# Redesigning a minibinder against the N-6 DNA methylase from Polynucleobacter

The target is an N-6 DNA methylase from Polynucleobacter, possibly one domain of the full protein.

Target sequence: MLRNWDNDYVARENERIKKTGEIFTPTELVNQMLDNLESTNCSLFVDKEKTVIDPCCGNGQFLSEVLIRKLQNNISLEDALSTIYGIDIMLDNIDICRERLLCGQEQYRHIVERNIVCGDALTFNYDIWD

Starting binder, 73 residues: SVRILNILFIKDSKGEYQALVRVAGQEEVDRLEEVLEELGITDVSIFELDGDDDEDNYVFTIEKPDPRDILRA

The structures here are computed, and each verdict on binding reflects how good the interface is predicted to be; no experiment stands behind any of it.

## I7V

Let's talk about I7V, a mutation in the binder's first strand. It isn't predicted to change binding to the target. I7 rests against the target's P55, and V7 does the same. Valine is only slightly smaller than isoleucine and just as greasy, which probably explains the tie. The starting design stays the parent, the design each new step is built on, so position 7 remains isoleucine.

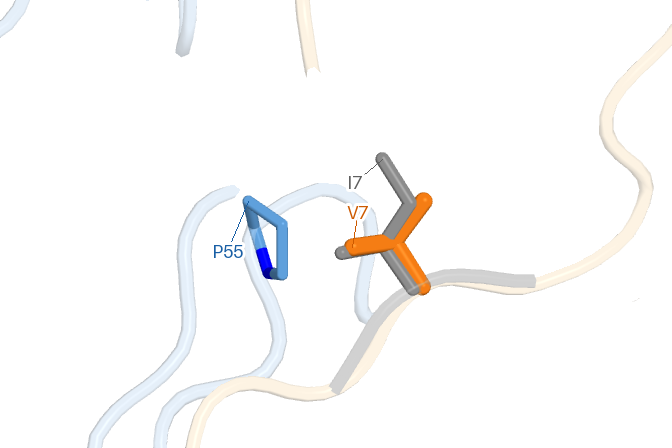
Close-up of I7V, with the old side chain in gray, the new one in orange and the target's P55 in blue. In every panel, a dashed line is a polar contact in that particular model; only those that persist from model to model count as bonds in the text.

## I7L + L8S + K11Q + D50E

If I7L, L8S, K11Q and D50E were made together, predicted binding would probably be compromised. L7 still touches P55, and E50 keeps the hydrogen bond from its backbone to the target's Q32. The larger changes are at the other two positions. S8 keeps F62 but loses V52 and D54. Q11 gains hydrogen bonds to N41 and T51, but gives up K11's salt bridge with D130 and its hydrogen bond to the backbone of W129. Losing a greasy side chain and a charge pair may both hurt, though the step can't separate them. The parent is unchanged.

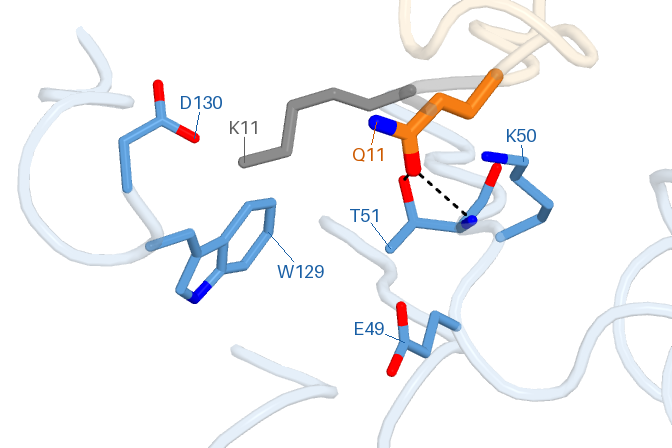
Close-up of K11Q, with the target's E49, K50, T51, W129 and D130.

## D50V + T61V

As long as D50V and T61V are included, the binder is predicted to outbind the parent. Position 50 sits in a loop, and its backbone hydrogen bond to Q32 survives the change of side chain. In strand 4, T61 only grazes N36, whereas V61 lies against the target's L37 and T40. Trading a polar side chain for a greasy one beside L37 is a plausible source of the gain, but the two mutations were made together and share the credit. Both are carried forward.

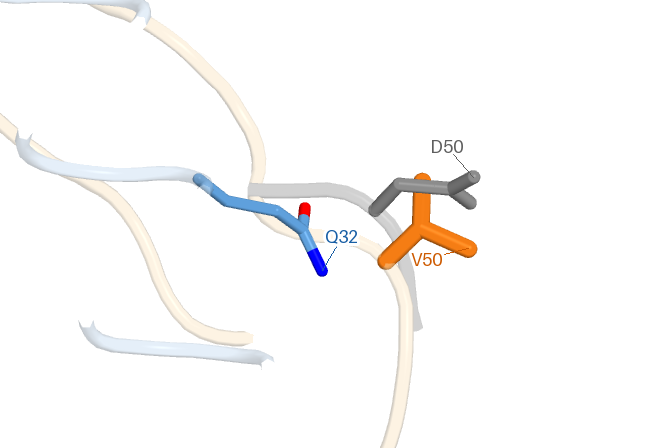
Close-up of D50V, with the target's Q32.

## F47N + L71F

Let's talk about F47N and L71F, in strand 3 and helix 2. Together they are predicted to hurt binding. F47 packs against the target's N36 and T40; N47 keeps N36, adding a hydrogen bond to it, but loses T40. F71 keeps all of L71's contacts (P55, A121 and Y126) and adds L122. More contact at 71 therefore doesn't rescue the pair. The loss of a large aromatic at 47 may be the cause, though neither mutation is tested alone here. Both are dropped.

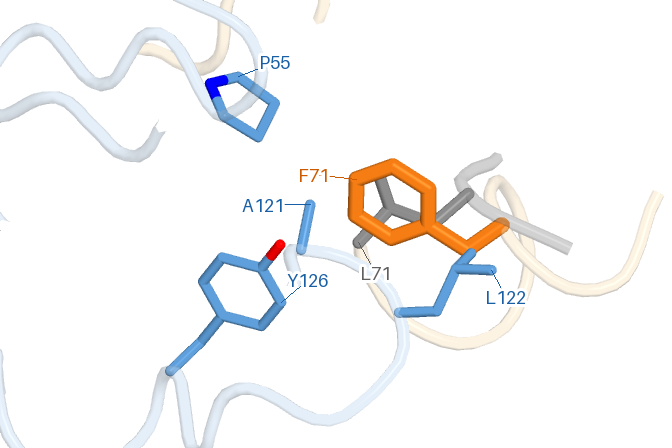
Close-up of L71F, with the target's P55, A121, L122 and Y126.

## R68M

If R68M were made, binding would probably be improved, according to the prediction. R68, on helix 2, has no lasting contact with the target. M68 settles against L122 and Y126. This is a single mutation, so the gain belongs to it, and the likely reason is simple: a charged side chain with no partner gives way to a greasy one that finds greasy neighbors. M68 joins the parent.

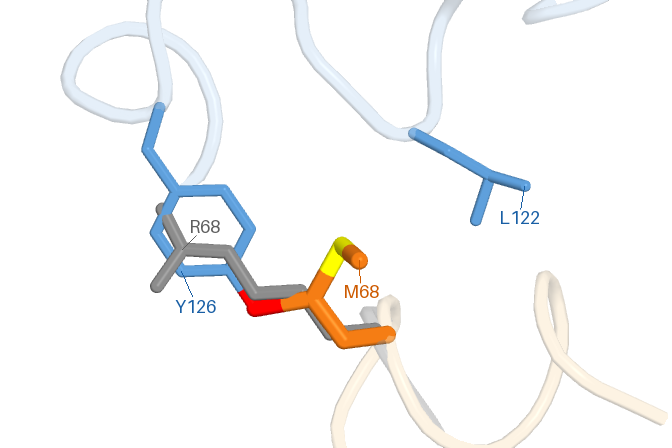
Close-up of R68M, with the target's L122 and Y126.

## L8K + V50K

As long as L8K and V50K are included, the binder is expected to do better than the parent. L8 packs on V52, D54 and F62. K8 gives up V52 but stays on the other two and forms a salt bridge with D54. K50, like the residues before it, holds Q32 through its backbone. The new charge pair with D54 may help, yet a few neighboring contacts disappear, including N6 on F62, and the step can't say which lysine matters more. Both are kept.

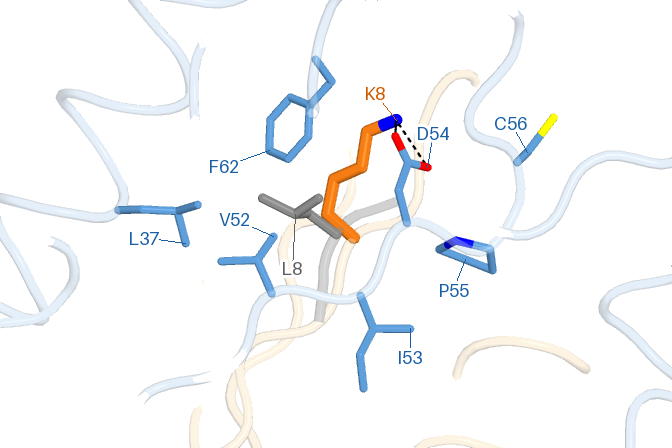
Close-up of L8K, with the target's L37, V52, I53, D54, P55, C56 and F62.

## K8L + K11R

Let's talk about K8L and K11R, both in strand 1. The pair is predicted to hurt binding to the target. L8 recovers V52 and loses the salt bridge with D54. R11 does everything K11 does in this parent, pairing with T51 through the backbone and with D130 through charge. N6 and L20 even regain F62. The contacts don't settle why the pair falls short, nor which mutation is responsible. K8 and K11 stay.

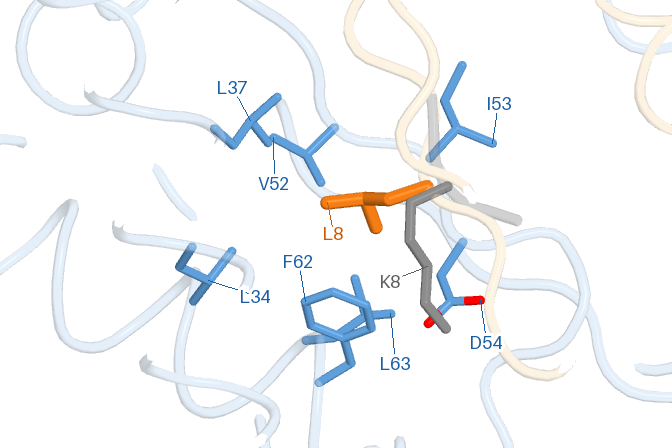
Close-up of K8L, with the target's L34, L37, V52, I53, D54, F62 and L63.

## D12N + L49V

If D12N and L49V were made, predicted binding would probably be badly compromised. D12 only brushes the target's E49 and K50, and N12 loses even that. L49, in strand 3, packs on L29, Q32 and M33; the shorter V49 no longer reaches L29. Elsewhere, I10 comes away from L37 and V52, and Q18 loses its hydrogen bond to T40. A smaller side chain at 49 fits the drop, but D12N may contribute. The parent stands.

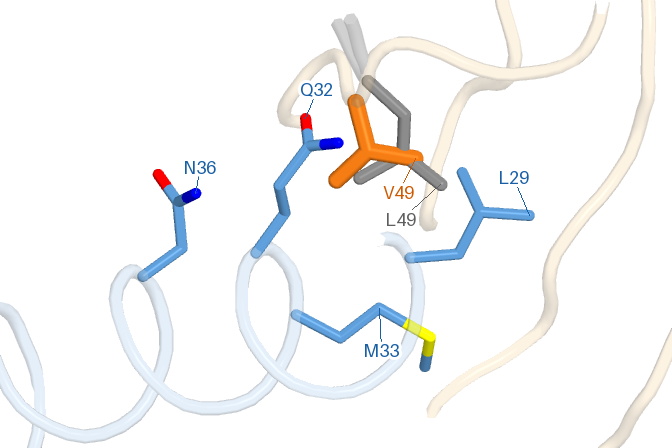
Close-up of L49V, with the target's L29, Q32, M33 and N36.

## K8R + F47W

As long as K8R and F47W are included, the binder is predicted to fall far behind the parent. Locally this is surprising: R8 preserves K8's packing and its salt bridge with D54, while W47 keeps N36 and T40 and adds L37. The losses lie elsewhere, with I7 leaving P55 and Q18 letting go of T40 and N41. Perhaps the bulkier side chains disturb their surroundings, but the contacts don't prove it. Neither is kept.

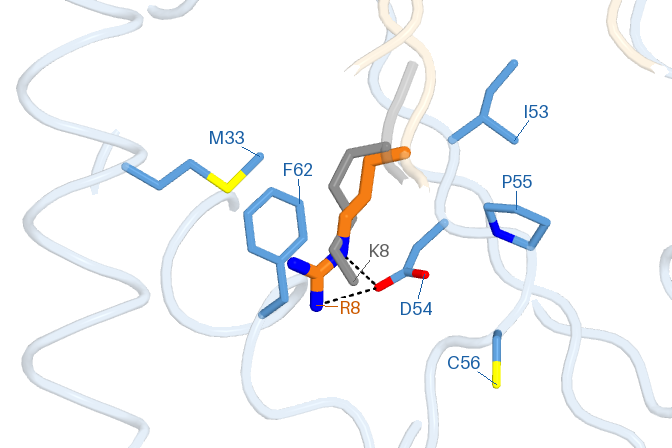
Close-up of K8R, with the target's M33, I53, D54, P55, C56 and F62.

## L49S

Let's talk about L49S, made alone. It is predicted to hurt binding to the target. L49 packs on L29, Q32 and M33, while S49 does little more than graze Q32. Some neighbors pick up contacts, such as R22 on M33, without making up the difference. A small polar side chain most likely can't fill the place of a leucine among greasy target residues. L49 stays.

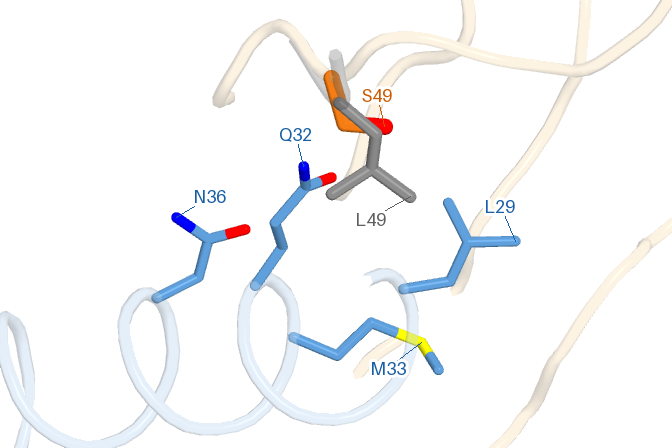
Close-up of L49S, with the target's L29, Q32, M33 and N36.

## E48D

If E48D were made, predicted binding would probably be untouched. E48 has no lasting contact with the target, and D48 merely comes near Q32. The charge is the same and the side chain only a little shorter, so a tie is unsurprising. The parent keeps E48.

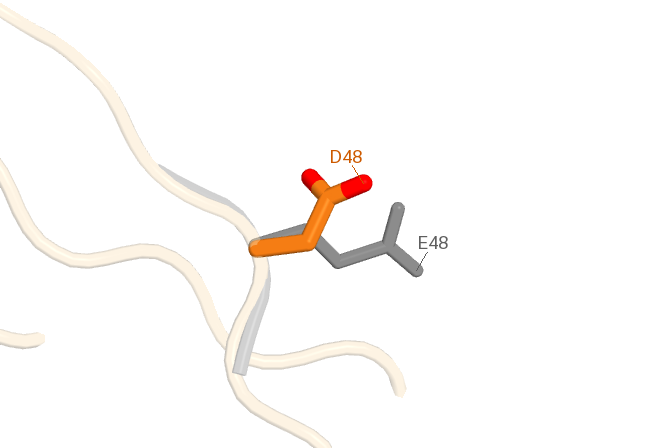
Close-up of E48D, with the old binder laid onto the new pose and no target residue close enough to be drawn.

## I7V + K8L + G51V + R72A

As long as I7V, K8L, G51V and R72A are included, the binder is predicted to outbind the parent. V7 stays on P55. L8 trades the salt bridge with D54 for renewed packing on V52, keeping D54 and F62. In the loop, G51 touches nothing, while V51 packs on the target's L29. A72, at the end of helix 2, comes close to L122, where R72 had no contact. N6 also gains a hydrogen bond to T25 and packs on F62. The added greasy contact may explain the gain, but the four can't be ranked. All are carried forward.

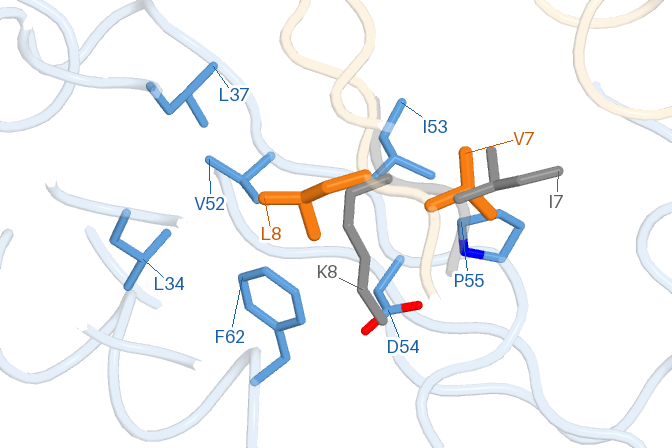
Close-up of K8L and I7V, with the target's L34, L37, V52, I53, D54, P55 and F62.

## L5Y + L8V

Let's talk about L5Y and L8V. The two are predicted to hurt binding to the target. Y5 packs on I23, which L5 only skims. V8 holds D54 and F62 but loses V52, and nearby N6 moves from F62 to M33 while Q18 leaves L37. The shorter side chain at 8 could account for some of this, though L5Y may share the blame. Both leucines stay.

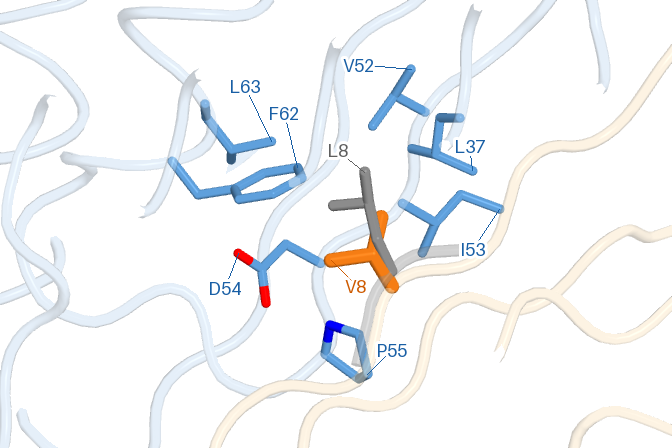
Close-up of L8V, with the target's L37, V52, I53, D54, P55, F62 and L63.

## Y17F

If Y17F were made, predicted binding would probably stay where it is. In strand 2, Y17 lightly touches I53, and so does F17. The mutation removes a hydroxyl that makes no hydrogen bond to the target in this parent, so little seems to be at stake. Y17 remains.

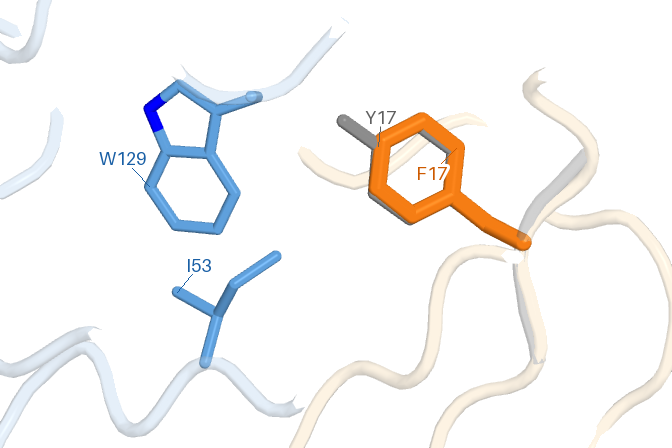
Close-up of Y17F, with the target's I53 and W129.

## E63R

As long as E63R is included, the binder is predicted to underperform the parent. E63, in strand 4, sits at the edge of T40. R63 reaches further and makes a hydrogen bond to T40's backbone. Meanwhile, Q18 loses its own hydrogen bond to T40 and its packing on L37, and I10 loses V52. One new bond apparently doesn't pay for those losses. E63 stays.

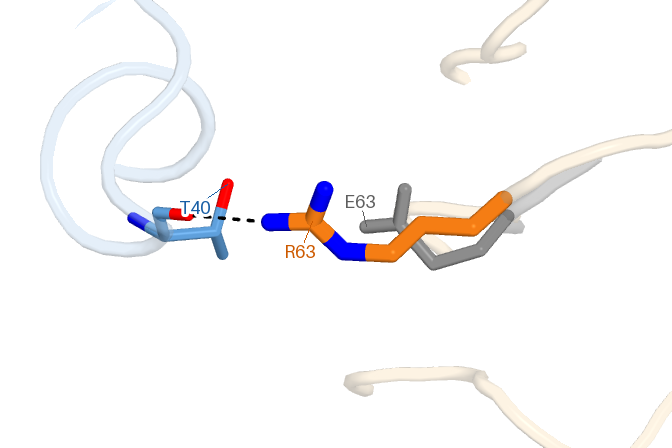
Close-up of E63R, with the target's T40.

## L20K + L71M

Let's talk about L20K and L71M. Together they are predicted to hurt binding badly. L20 packs on M33 and L37; K20 keeps L37 and gains a hydrogen bond to T40, but leaves M33. M71 holds P55 and loses A121. The whole binder also shifts on the target, costing N6 its bond to T25 and L8 its packing on V52. Placing a charge among greasy residues is a likely factor, though the pair isn't separated. Both are dropped.

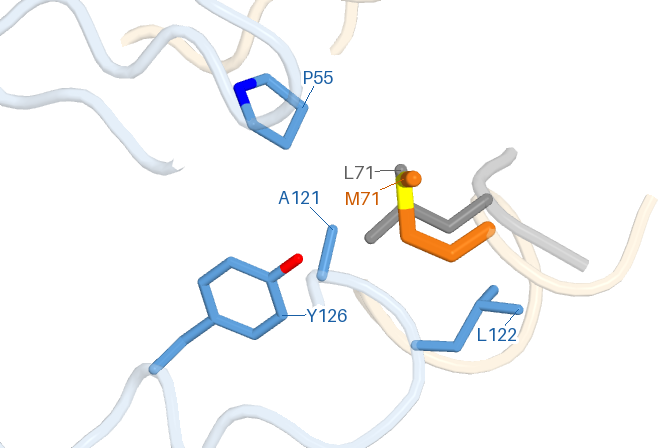
Close-up of L71M, with the target's P55, A121, L122 and Y126.

## R22K

If R22K were made, binding would probably be compromised, by this prediction. R22, in strand 2, packs on the target's L29 and M33, and K22 keeps only M33. I10 also loses V52, and Q18 loses L37. Both side chains are positively charged, so charge alone can't explain the drop; arginine's larger end group may simply cover more of the surface. R22 stays.

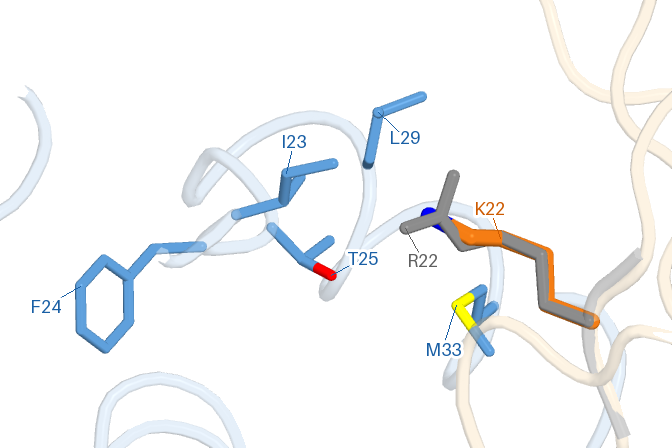
Close-up of R22K, with the target's I23, F24, T25, L29 and M33.

## N6P

As long as N6P is included, the binder is predicted to fall far short of the parent. N6 hydrogen-bonds to T25 and packs on F62. P6 keeps F62 but loses the bond. Proline also fits poorly within a strand, since its backbone has no hydrogen to donate, so the damage may go beyond one contact. N6 stays.

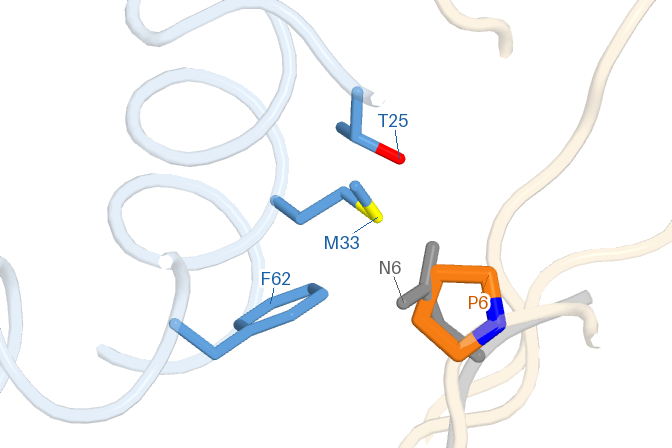
Close-up of N6P, with the target's T25, M33 and F62.

## V51A + L71F

Let's talk about V51A and L71F. The pair is predicted to hurt binding to the target. A51 still touches L29, but with a smaller side chain. F71 keeps P55 and exchanges A121 for L122. The contact changes are modest and don't show which mutation costs more. V51 and L71 remain.

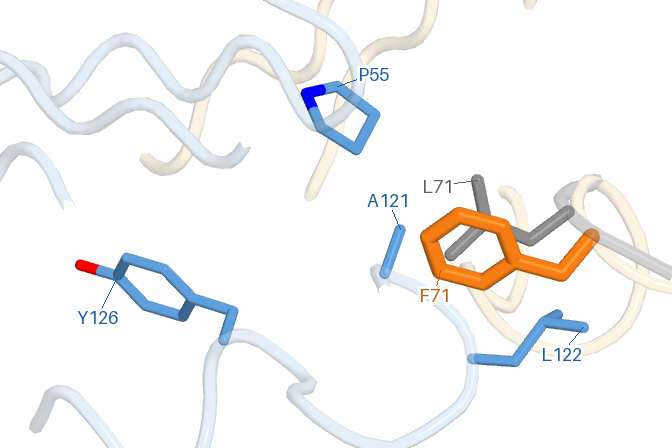
Close-up of L71F, with the target's P55, A121, L122 and Y126.

## The best design

The best design is therefore the one reached with I7V + K8L + G51V + R72A. Compared with the start, it carries I7V, D50K, G51V, T61V, R68M and R72A, and it is predicted to bind far better.

Final binder: SVRILNVLFIKDSKGEYQALVRVAGQEEVDRLEEVLEELGITDVSIFELKVDDDEDNYVFVIEKPDPMDILAA

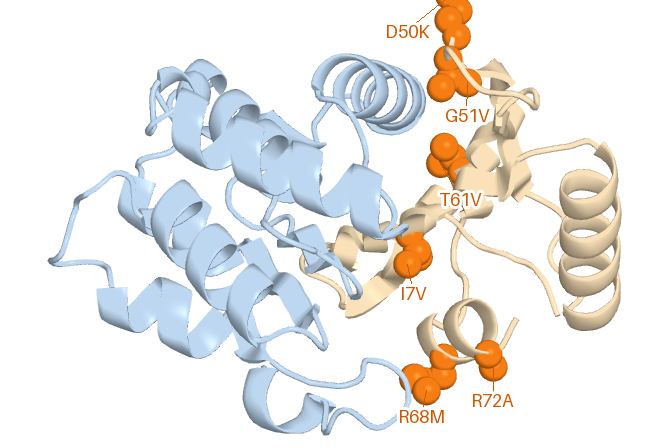
The whole final complex, with the target in pale blue, the binder in pale orange and the side chains that differ from the start as orange spheres.

## What this target wants from a binder

The predictions favor a greasy first strand, with isoleucine or valine at 7 against P55 and leucine at 8 over V52 and F62. Lysine at 8, paired with D54, also appears in an improved design, so that position tolerates two solutions; serine, valine and arginine there all came in weaker combinations. N6 is worth keeping for T25 and F62, and proline is best avoided there.

Around L29, M33 and L37, the predictions favor L49, L20 and R22. Serine at 49 and lysine at 22 each do worse alone; valine at 49 and lysine at 20 do worse in company. F47 looks like a sound choice beside N36 and T40, though its replacements were never tested singly.

At the edges, M68 is the clearest gain, covering L122 and Y126. V61 and V51 add greasy contact within improved combinations, while position 50 holds Q32 through its backbone whichever side chain it carries. L71 remains the safest choice near P55, since phenylalanine and methionine appear only in weaker pairs.

Above all, avoid shrinking or charging side chains that sit among the target's greasy residues, and don't count on one new hydrogen bond to repay lost packing. Changes that barely meet the target, such as E48D and Y17F, are predicted to matter little, but E63R shows that an edge position can still do harm.